A lone aspartate, the only acidic residue in the site, sat on a strand among hydrophobic side chains of the target, the H/ACA RNA-protein complex protein Gar1 from a Thermoprotei archaeon. All structures and binding effects described here were predicted by computation, not measured in a laboratory.

Target sequence: MRRLGKALHELRSGLLLVKPTASLRPASLLQLKVLNRDGKEVGEVFDVIGSTWSPYVVVKLHRSGVDKELYVEEPRGAKPSRGGRRGRSRH

Starting 91-residue minibinder: QGPQYYGMQSVPKPKNAEVNRLLQELGMLVHYYIEELPEKYYDEVFDIVLKVHSILSNPNASDEEKIKALKKQIKKMKKIIKKAEEEAAAQ

This is the structural model for those sequences.
């Protein structure tokens, strides 16, 4: 799992406003499962709003009372952070 | 990256120029005021955000219907801002 960012405000509509880390690409976050630090699913990314330079993430929560630090489950086929060859691992 | 764009990553950028202009106006209002508004207004602001998502995601809505609906949400957002400013002035 990858760090999403910090919860700013929990809304009664079941939404959570999150300030994402600067290293995340906003479009890649859509519909990802949002996890707490223990890896438990707490919601999913509903949308990313605001300016392209200072975005906010809107999470649709399954339940209220989430931790301040939030994470996302990476989709299959996420790019390796290391450059060079592409693809899945080999034996 | 491009110029500053106020949008919703979950929906395509509107092709109609007036729909896009209205989306930019509303997105800018939300972006500028989200940290300025008292907490009690956040639920109303995010009801507007959800409604805009619904408006833009409707495949059966004409551009003219989207324009009318977006203008309504902009009026709602401006009313929230006016109420908040009046409260701040009364302090």
């Amino acid at each position: 799992m990858r760090r999403l960012g910090k919860a700013l405000h929990e809304l009664r509509s079941g939404l959570l406003l999150v300030k994402p880390t600067a290293s995340l690409r906003p479009a890649s976050l859509l519909q990802l499962k949002v996890l707490n630090r223990d890896g438990k699913e707490v919601g999913e990314v509903f949308d990313v709003i605001g300016s392209t330079w200072s975005p906010y993430v809107v999470v649709k929560l399954h339940r209220s009372g989430v931790d301040k630090e939030l994470y996302v489950e990476e989709p299959r086929g996420a790019k390796p952070s290391r450059g060079g060859r592409r693809g899945r691992s080999r034996h | 990256q491009g110029p500053q764009y106020y949008g919703m990553q979950s929906v395509p950028k509107p092709k109609n120029a007036e729909v896009n202009r209205l989306l930019q106006e509303l997105g800018m209002l939300v972006h500028y005021y989200i940290e300025e508004l008292p907490e009690k207004y956040y639920d109303e602001v995010f009801d507007i955000v959800l409604k805009v998502h619904s408006i833009l995601s409707n495949p059966n809505a004409s551009d003219e219907e989207k324009i009318k609906a977006l203008k309504k949400q902009i009026k709602k957002m401006k009313k929230i801002i006016k109420k908040a400013e009046e409260e701040a002035a009364a302090q």

The binder's N-terminal loop ran along the target from that aspartate, Asp47, to Ser51. Its first helix faced target Tyr56, and its second crossed a leucine-rich patch beside target Arg12. Both chains had a Phe46 and an Asp47. Every mutation was in the binder, and each candidate was built on and compared with the running best.

The first candidate, Ser10 to Glu, was predicted to diminish binding. The serine had hydrogen-bonded to target Asp47. The mutant gave no reliable pose, but placing one carboxylate beside another was probably repulsive.

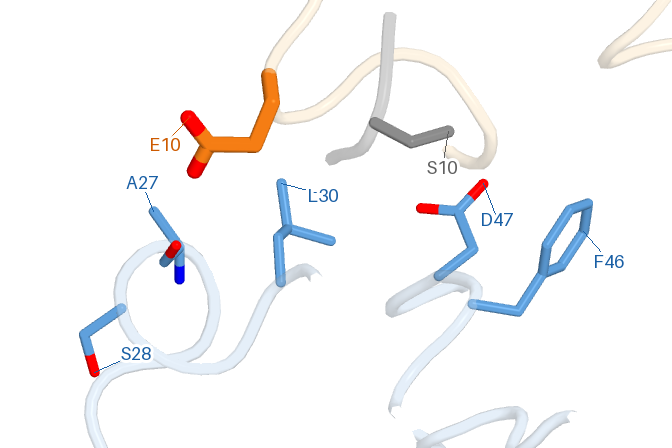
Ser10 to Glu is overlaid on the earlier pose near target Phe46 and Asp47, with the old side chain gray, the new one orange and target residues blue. Here and below, any dashes link polar atoms that lie close in one sampled model; some don't hold up in repeat predictions, and the text doesn't count them.

Tyr5 to Ser left predicted affinity about unchanged. Either side chain only grazed target Gly50, Ser51 and Thr52, so the ring apparently contributed little at this stage.

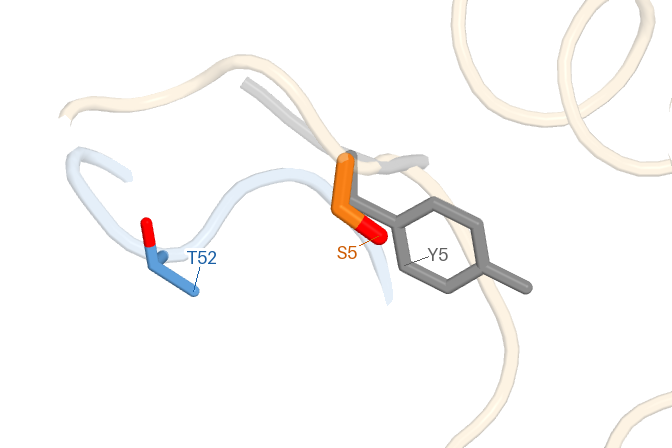
Tyr5 to Ser is shown beside target Thr52.

Phe46 to Met with Leu50 to Val was predicted to be tolerated. The phenylalanine had rested on target Leu11, Leu15, Leu17 and Ile49, whereas methionine reached Leu11 and Val58. The shorter valine gave up packing on target Leu15 and Phe46, but binder Val49 now met target Ile49. One set of hydrophobic contacts seemed to substitute for another.

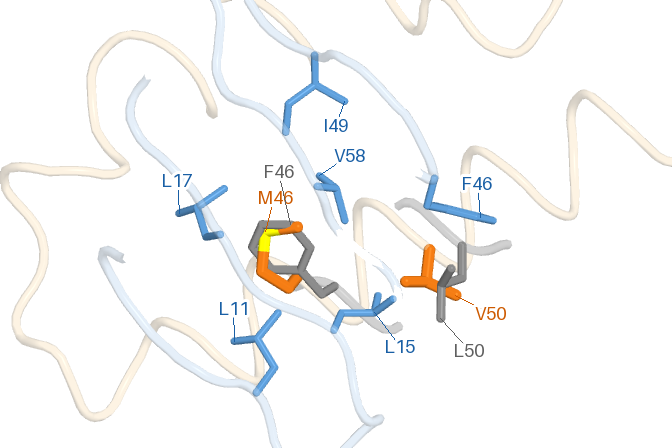
Phe46 to Met and Leu50 to Val are shown with target Leu11, Leu15, Phe46 and Val58.

Gly7 to His with Asp43 to Glu scored level with the running best. The histidine gained a backbone hydrogen bond to target Gly50. In the second helix, glutamate kept the aspartate's hydrogen bond to the backbone of target Arg12 and touched Leu11, but lost the salt bridge. Gains and losses may have cancelled.

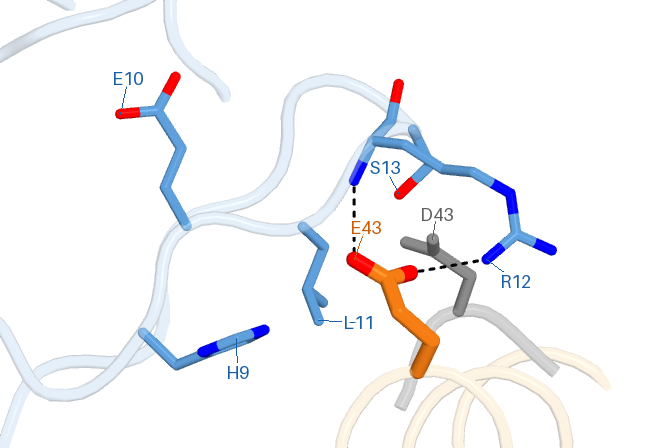
Asp43 to Glu is shown with target Leu11 and Arg12.

Asp43 to Ile was disfavored by the calculation, and no dependable pose emerged. An isoleucine side chain could offer target Arg12 neither a hydrogen bond nor an opposite charge, which plausibly explained the loss.

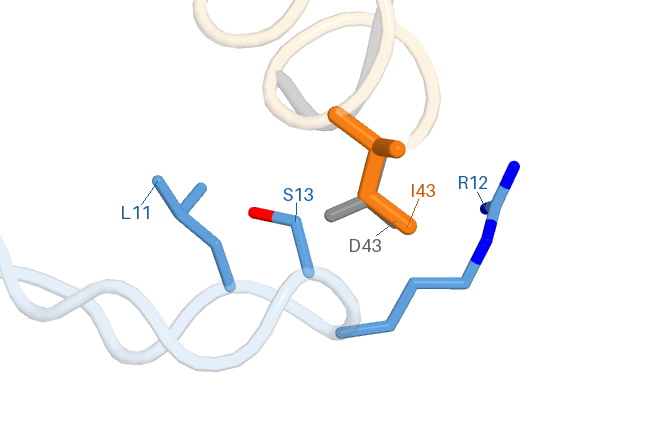
Asp43 to Ile is overlaid on the earlier pose near target Leu11, Arg12 and Ser13.

Gln9 to Ser with His31 to Met made no clear difference to predicted binding. Serine lost the glutamine's packing on target Pro26 and Val48 but still hydrogen-bonded to Asp47 and Val48. In the first helix, methionine added target Gly50 to the existing Ser51 contact, perhaps compensating.

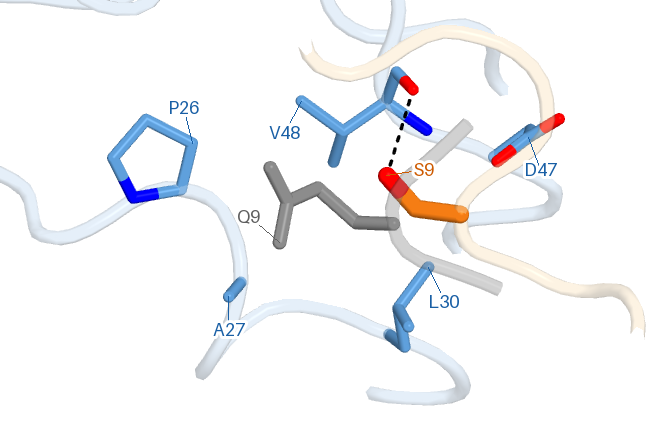
Gln9 to Ser is shown with target Pro26, Leu30, Asp47 and Val48.

With Phe46 to His, predicted affinity fell. The pose was uncertain, but a polar imidazole would be costly to bury among the target leucines that had accepted phenylalanine and methionine.

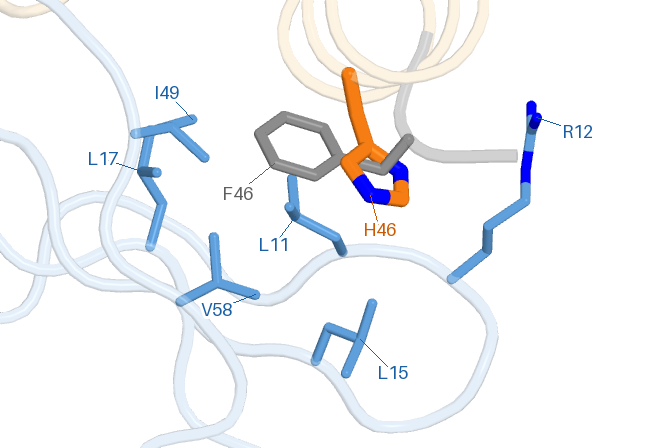
Phe46 to His is shown among target Leu11, Leu15, Leu17 and Ile49.

Tyr6 to Leu, Gln9 to Asp and Asp47 to Asn together scored below the running best, with no trustworthy pose. Tyr6 had leaned on target Ser51, while the binder's Asp47 had only brushed Ser13. The new Asp9 may have been repelled by target Asp47, although no mutation was isolated.

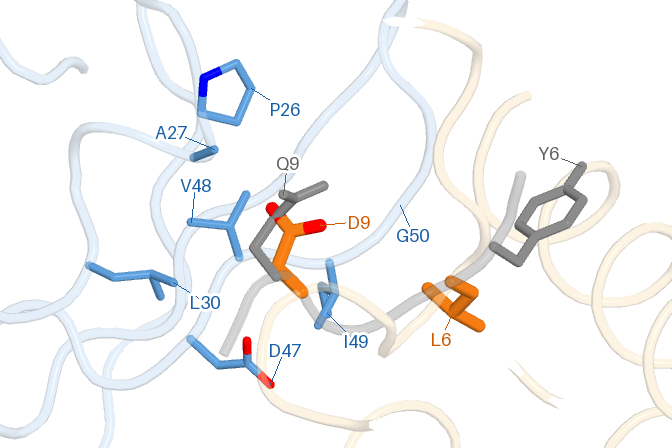
Gln9 to Asp and Tyr6 to Leu are shown with target Pro26, Asp47, Val48 and Gly50.

Tyr5 to Ser, Ile34 to Val and Phe46 to Tyr were jointly predicted to be damaging, and the pose was unresolved. Ser5 alone had been neutral, which pointed to the others. Valine may have weakened the packing on target Tyr56, or tyrosine may have pushed a hydroxyl into the leucine patch.

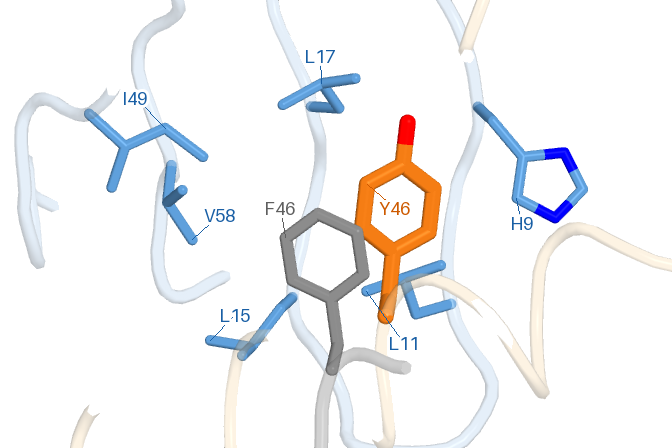
Phe46 to Tyr is shown among target Leu11, Leu15, Leu17 and Val58.

Predicted affinity fell sharply with His31 to Tyr, Tyr42 to Thr and His53 to Ile. The original residues had packed on target Ser51, His9 and Phe46, respectively. Three parts of the interface changed at once, and without a credible pose the cause remained unclear.

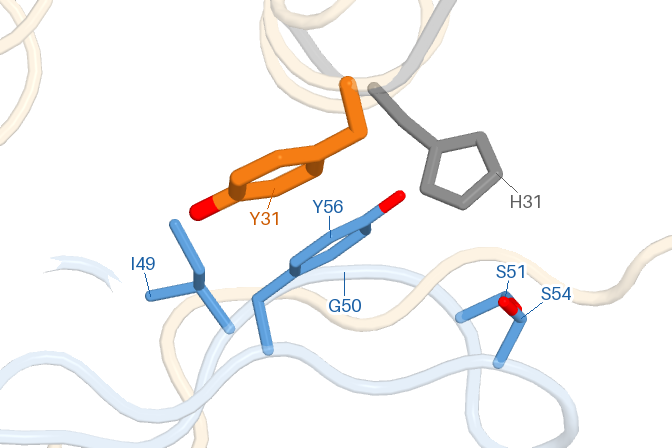
His31 to Tyr is overlaid on the earlier pose near target Gly50, Ser51 and Tyr56.

Gly7 to Phe, Gln9 to Tyr and His31 to Leu were together predicted to boost binding, and this candidate became the running best. Phe7 packed on target Ile49, which glycine had hardly reached. Tyr9 kept the backbone hydrogen bonds and traded target Leu30 for Ala27, while Leu31 exchanged Ser51 for Ile49, Gly50 and Tyr56. Better coverage of nonpolar surface was a likely reason, with the credit shared.

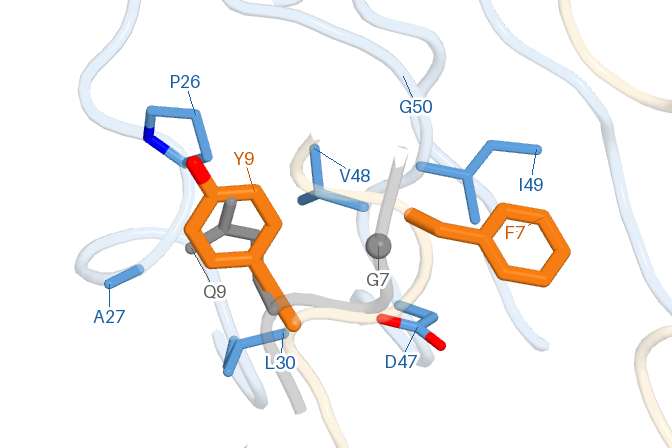
Gln9 to Tyr and Gly7 to Phe are shown with target Pro26, Ala27, Val48 and Ile49.

Met8 to Gly with Ile34 to Met was favored by the calculation, and both were carried forward. Position 8 made little contact before or after, and Met34 lay on target Tyr56 as isoleucine had. Elsewhere, Tyr5 gained target Gly50 and His53 hydrogen-bonded to target Asp47, while Phe7 slipped off Ile49. Glycine may have let the loop settle differently.

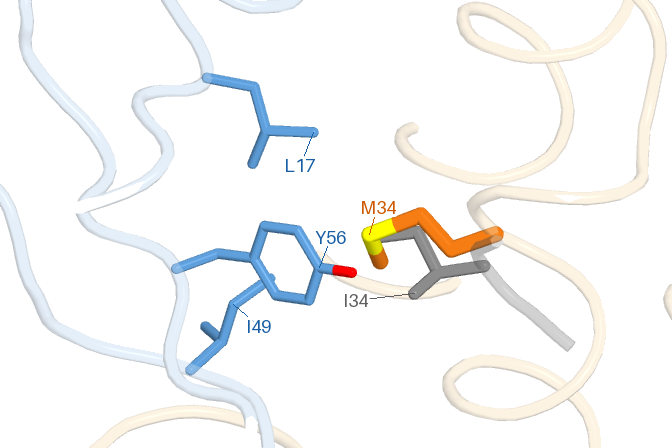
Ile34 to Met is shown with target Leu17, Ile49 and Tyr56.

Gln4 to Leu, Phe7 to Leu and Asp43 to Arg scored far below the running best and yielded no convincing pose. The two loop residues had made only glancing contact. Suspicion therefore fell on Arg43, which would set a positive charge against target Arg12, though it was not tested alone.

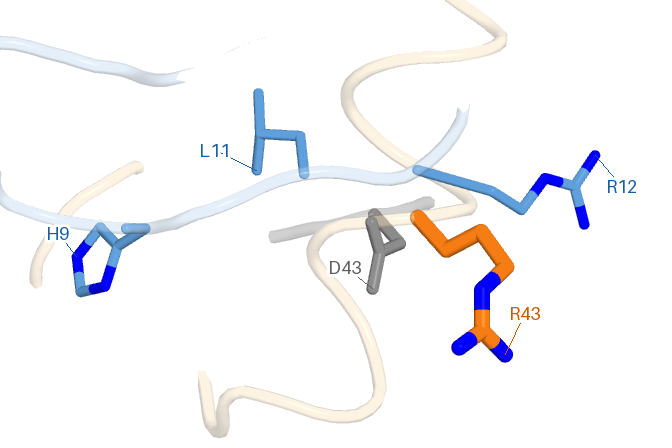
Asp43 to Arg is shown with target His9, Leu11 and Arg12.

Tyr9 to Arg was predicted to diminish binding. The backbone hydrogen bonds survived, but packing shifted from target Pro26 to Val48, and binder Glu35 lost a salt bridge to target Lys19. Since serine had also left Pro26 in a tolerated candidate, a charge near this nonpolar surface may have been the greater problem.

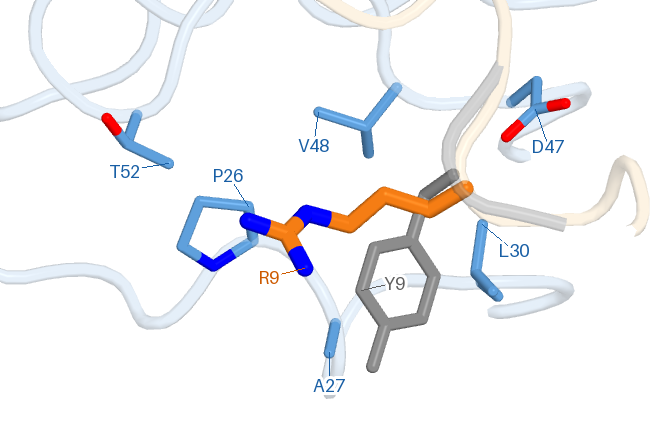
Tyr9 to Arg is shown with target Pro26, Ala27, Asp47 and Val48.

Predicted affinity rose with His53 to Arg, which joined the running best. The arginine still packed on target Phe46 and replaced the histidine's hydrogen bond to target Asp47 with a salt bridge. Its long chain and charged tip seemed well matched to an aromatic ring beside an acid.

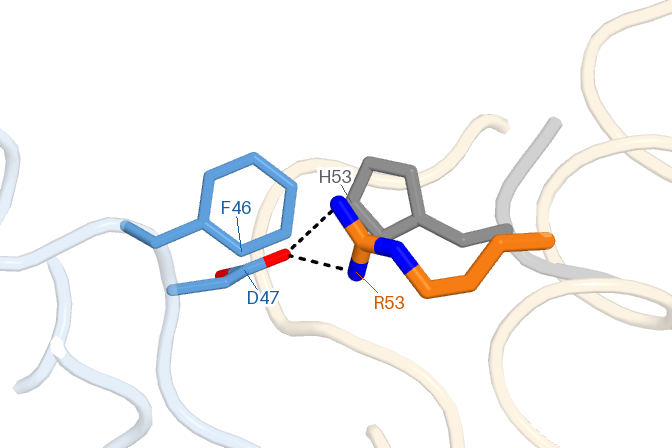
His53 to Arg is shown with target Phe46 and Asp47.

The calculation disfavored Ser10 to Glu with Glu39 to Ser. Glu10 kept its backbone hydrogen bond to target Asp47 but lost the one from the serine hydroxyl. Ser39 gave up the glutamate's hydrogen bond and packing with target His9. Either loss could have mattered, and Glu10 had already been unfavorable alone.

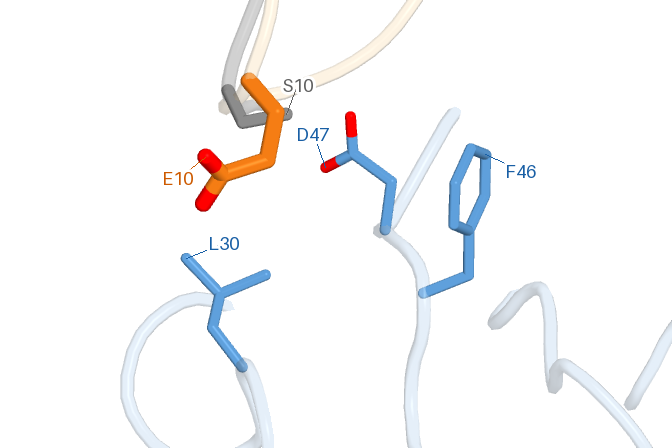
Ser10 to Glu is shown with target Leu30, Phe46 and Asp47.

Ser10 to Glu, Met34 to Ile and Glu39 to Ser were predicted to be severely damaging. Positions 10 and 39 lost the same bonds as before, while Ile34, like methionine, touched target Leu17 and Tyr56. Only position 34 distinguished this candidate from the previous one, so the steeper drop suggested that methionine fitted better, although its contacts did not show why.

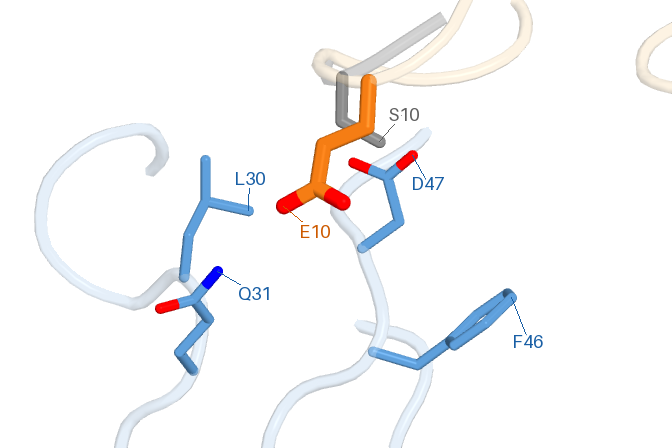
Ser10 to Glu is shown with target Leu30, Gln31, Phe46 and Asp47.

Glu44 to Asp scored about the same as the running best and was not kept. Aspartate formed a salt bridge with target Arg12, which glutamate had scarcely touched. That arginine was already engaged by binder Asp43, so another partner perhaps added little.

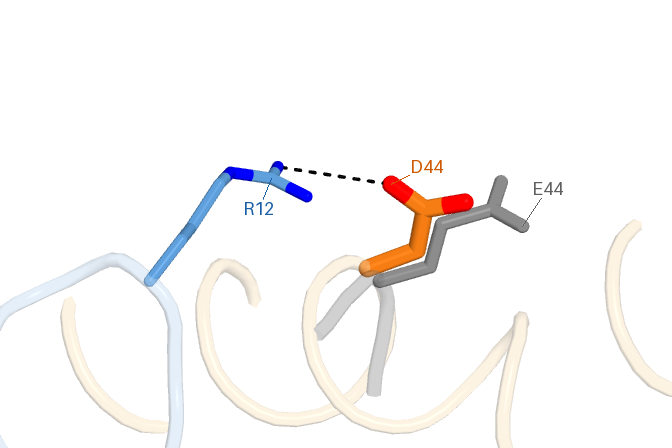
Glu44 to Asp is shown beside target Arg12.

The best design overall carried Gly7 to Phe, Met8 to Gly, Gln9 to Tyr, His31 to Leu, Ile34 to Met and His53 to Arg. It scored far above the starting design, and its interface was modelled with confidence.

Final sequence: QGPQYYFGYSVPKPKNAEVNRLLQELGMLVLYYMEELPEKYYDEVFDIVLKVRSILSNPNASDEEKIKALKKQIKKMKKIIKKAEEEAAAQ

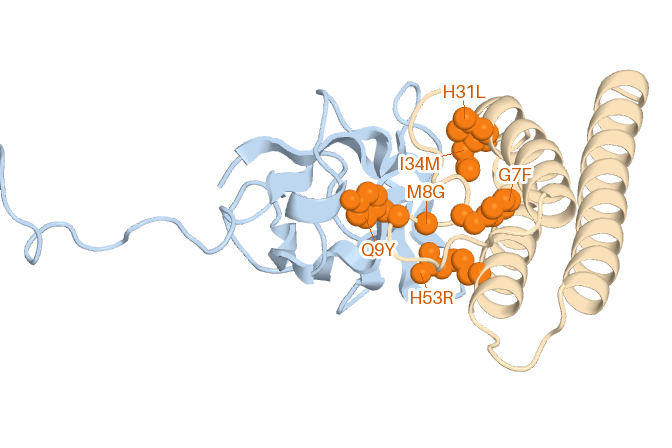
The whole final complex is shown with the target pale blue, the binder pale orange and the side chains that differ from the start as orange spheres.

Overall, the predictions favored a hydrophobic center with matched polar groups around it. Binder position 46 suited a nonpolar side chain, Phe or Met, against the target's leucine patch, while Leu31 and Met34 covered target Tyr56. The loop hydrogen-bonded to the backbone of target Val48 and Gly50, with Tyr9 on Pro26 and Ala27, and Tyr5 eventually lying along that stretch.

Target Asp47 was best served by a small hydroxyl at binder position 10 and arginine at 53, and target Arg12 by an acid at 43. Binder Glu35 and Glu39 supplied partners for target Lys19 and His9. The calculations argued against like charges near target Asp47 or Arg12, a charged residue at binder position 9, polar rings at 46, and removal of the acid at 43.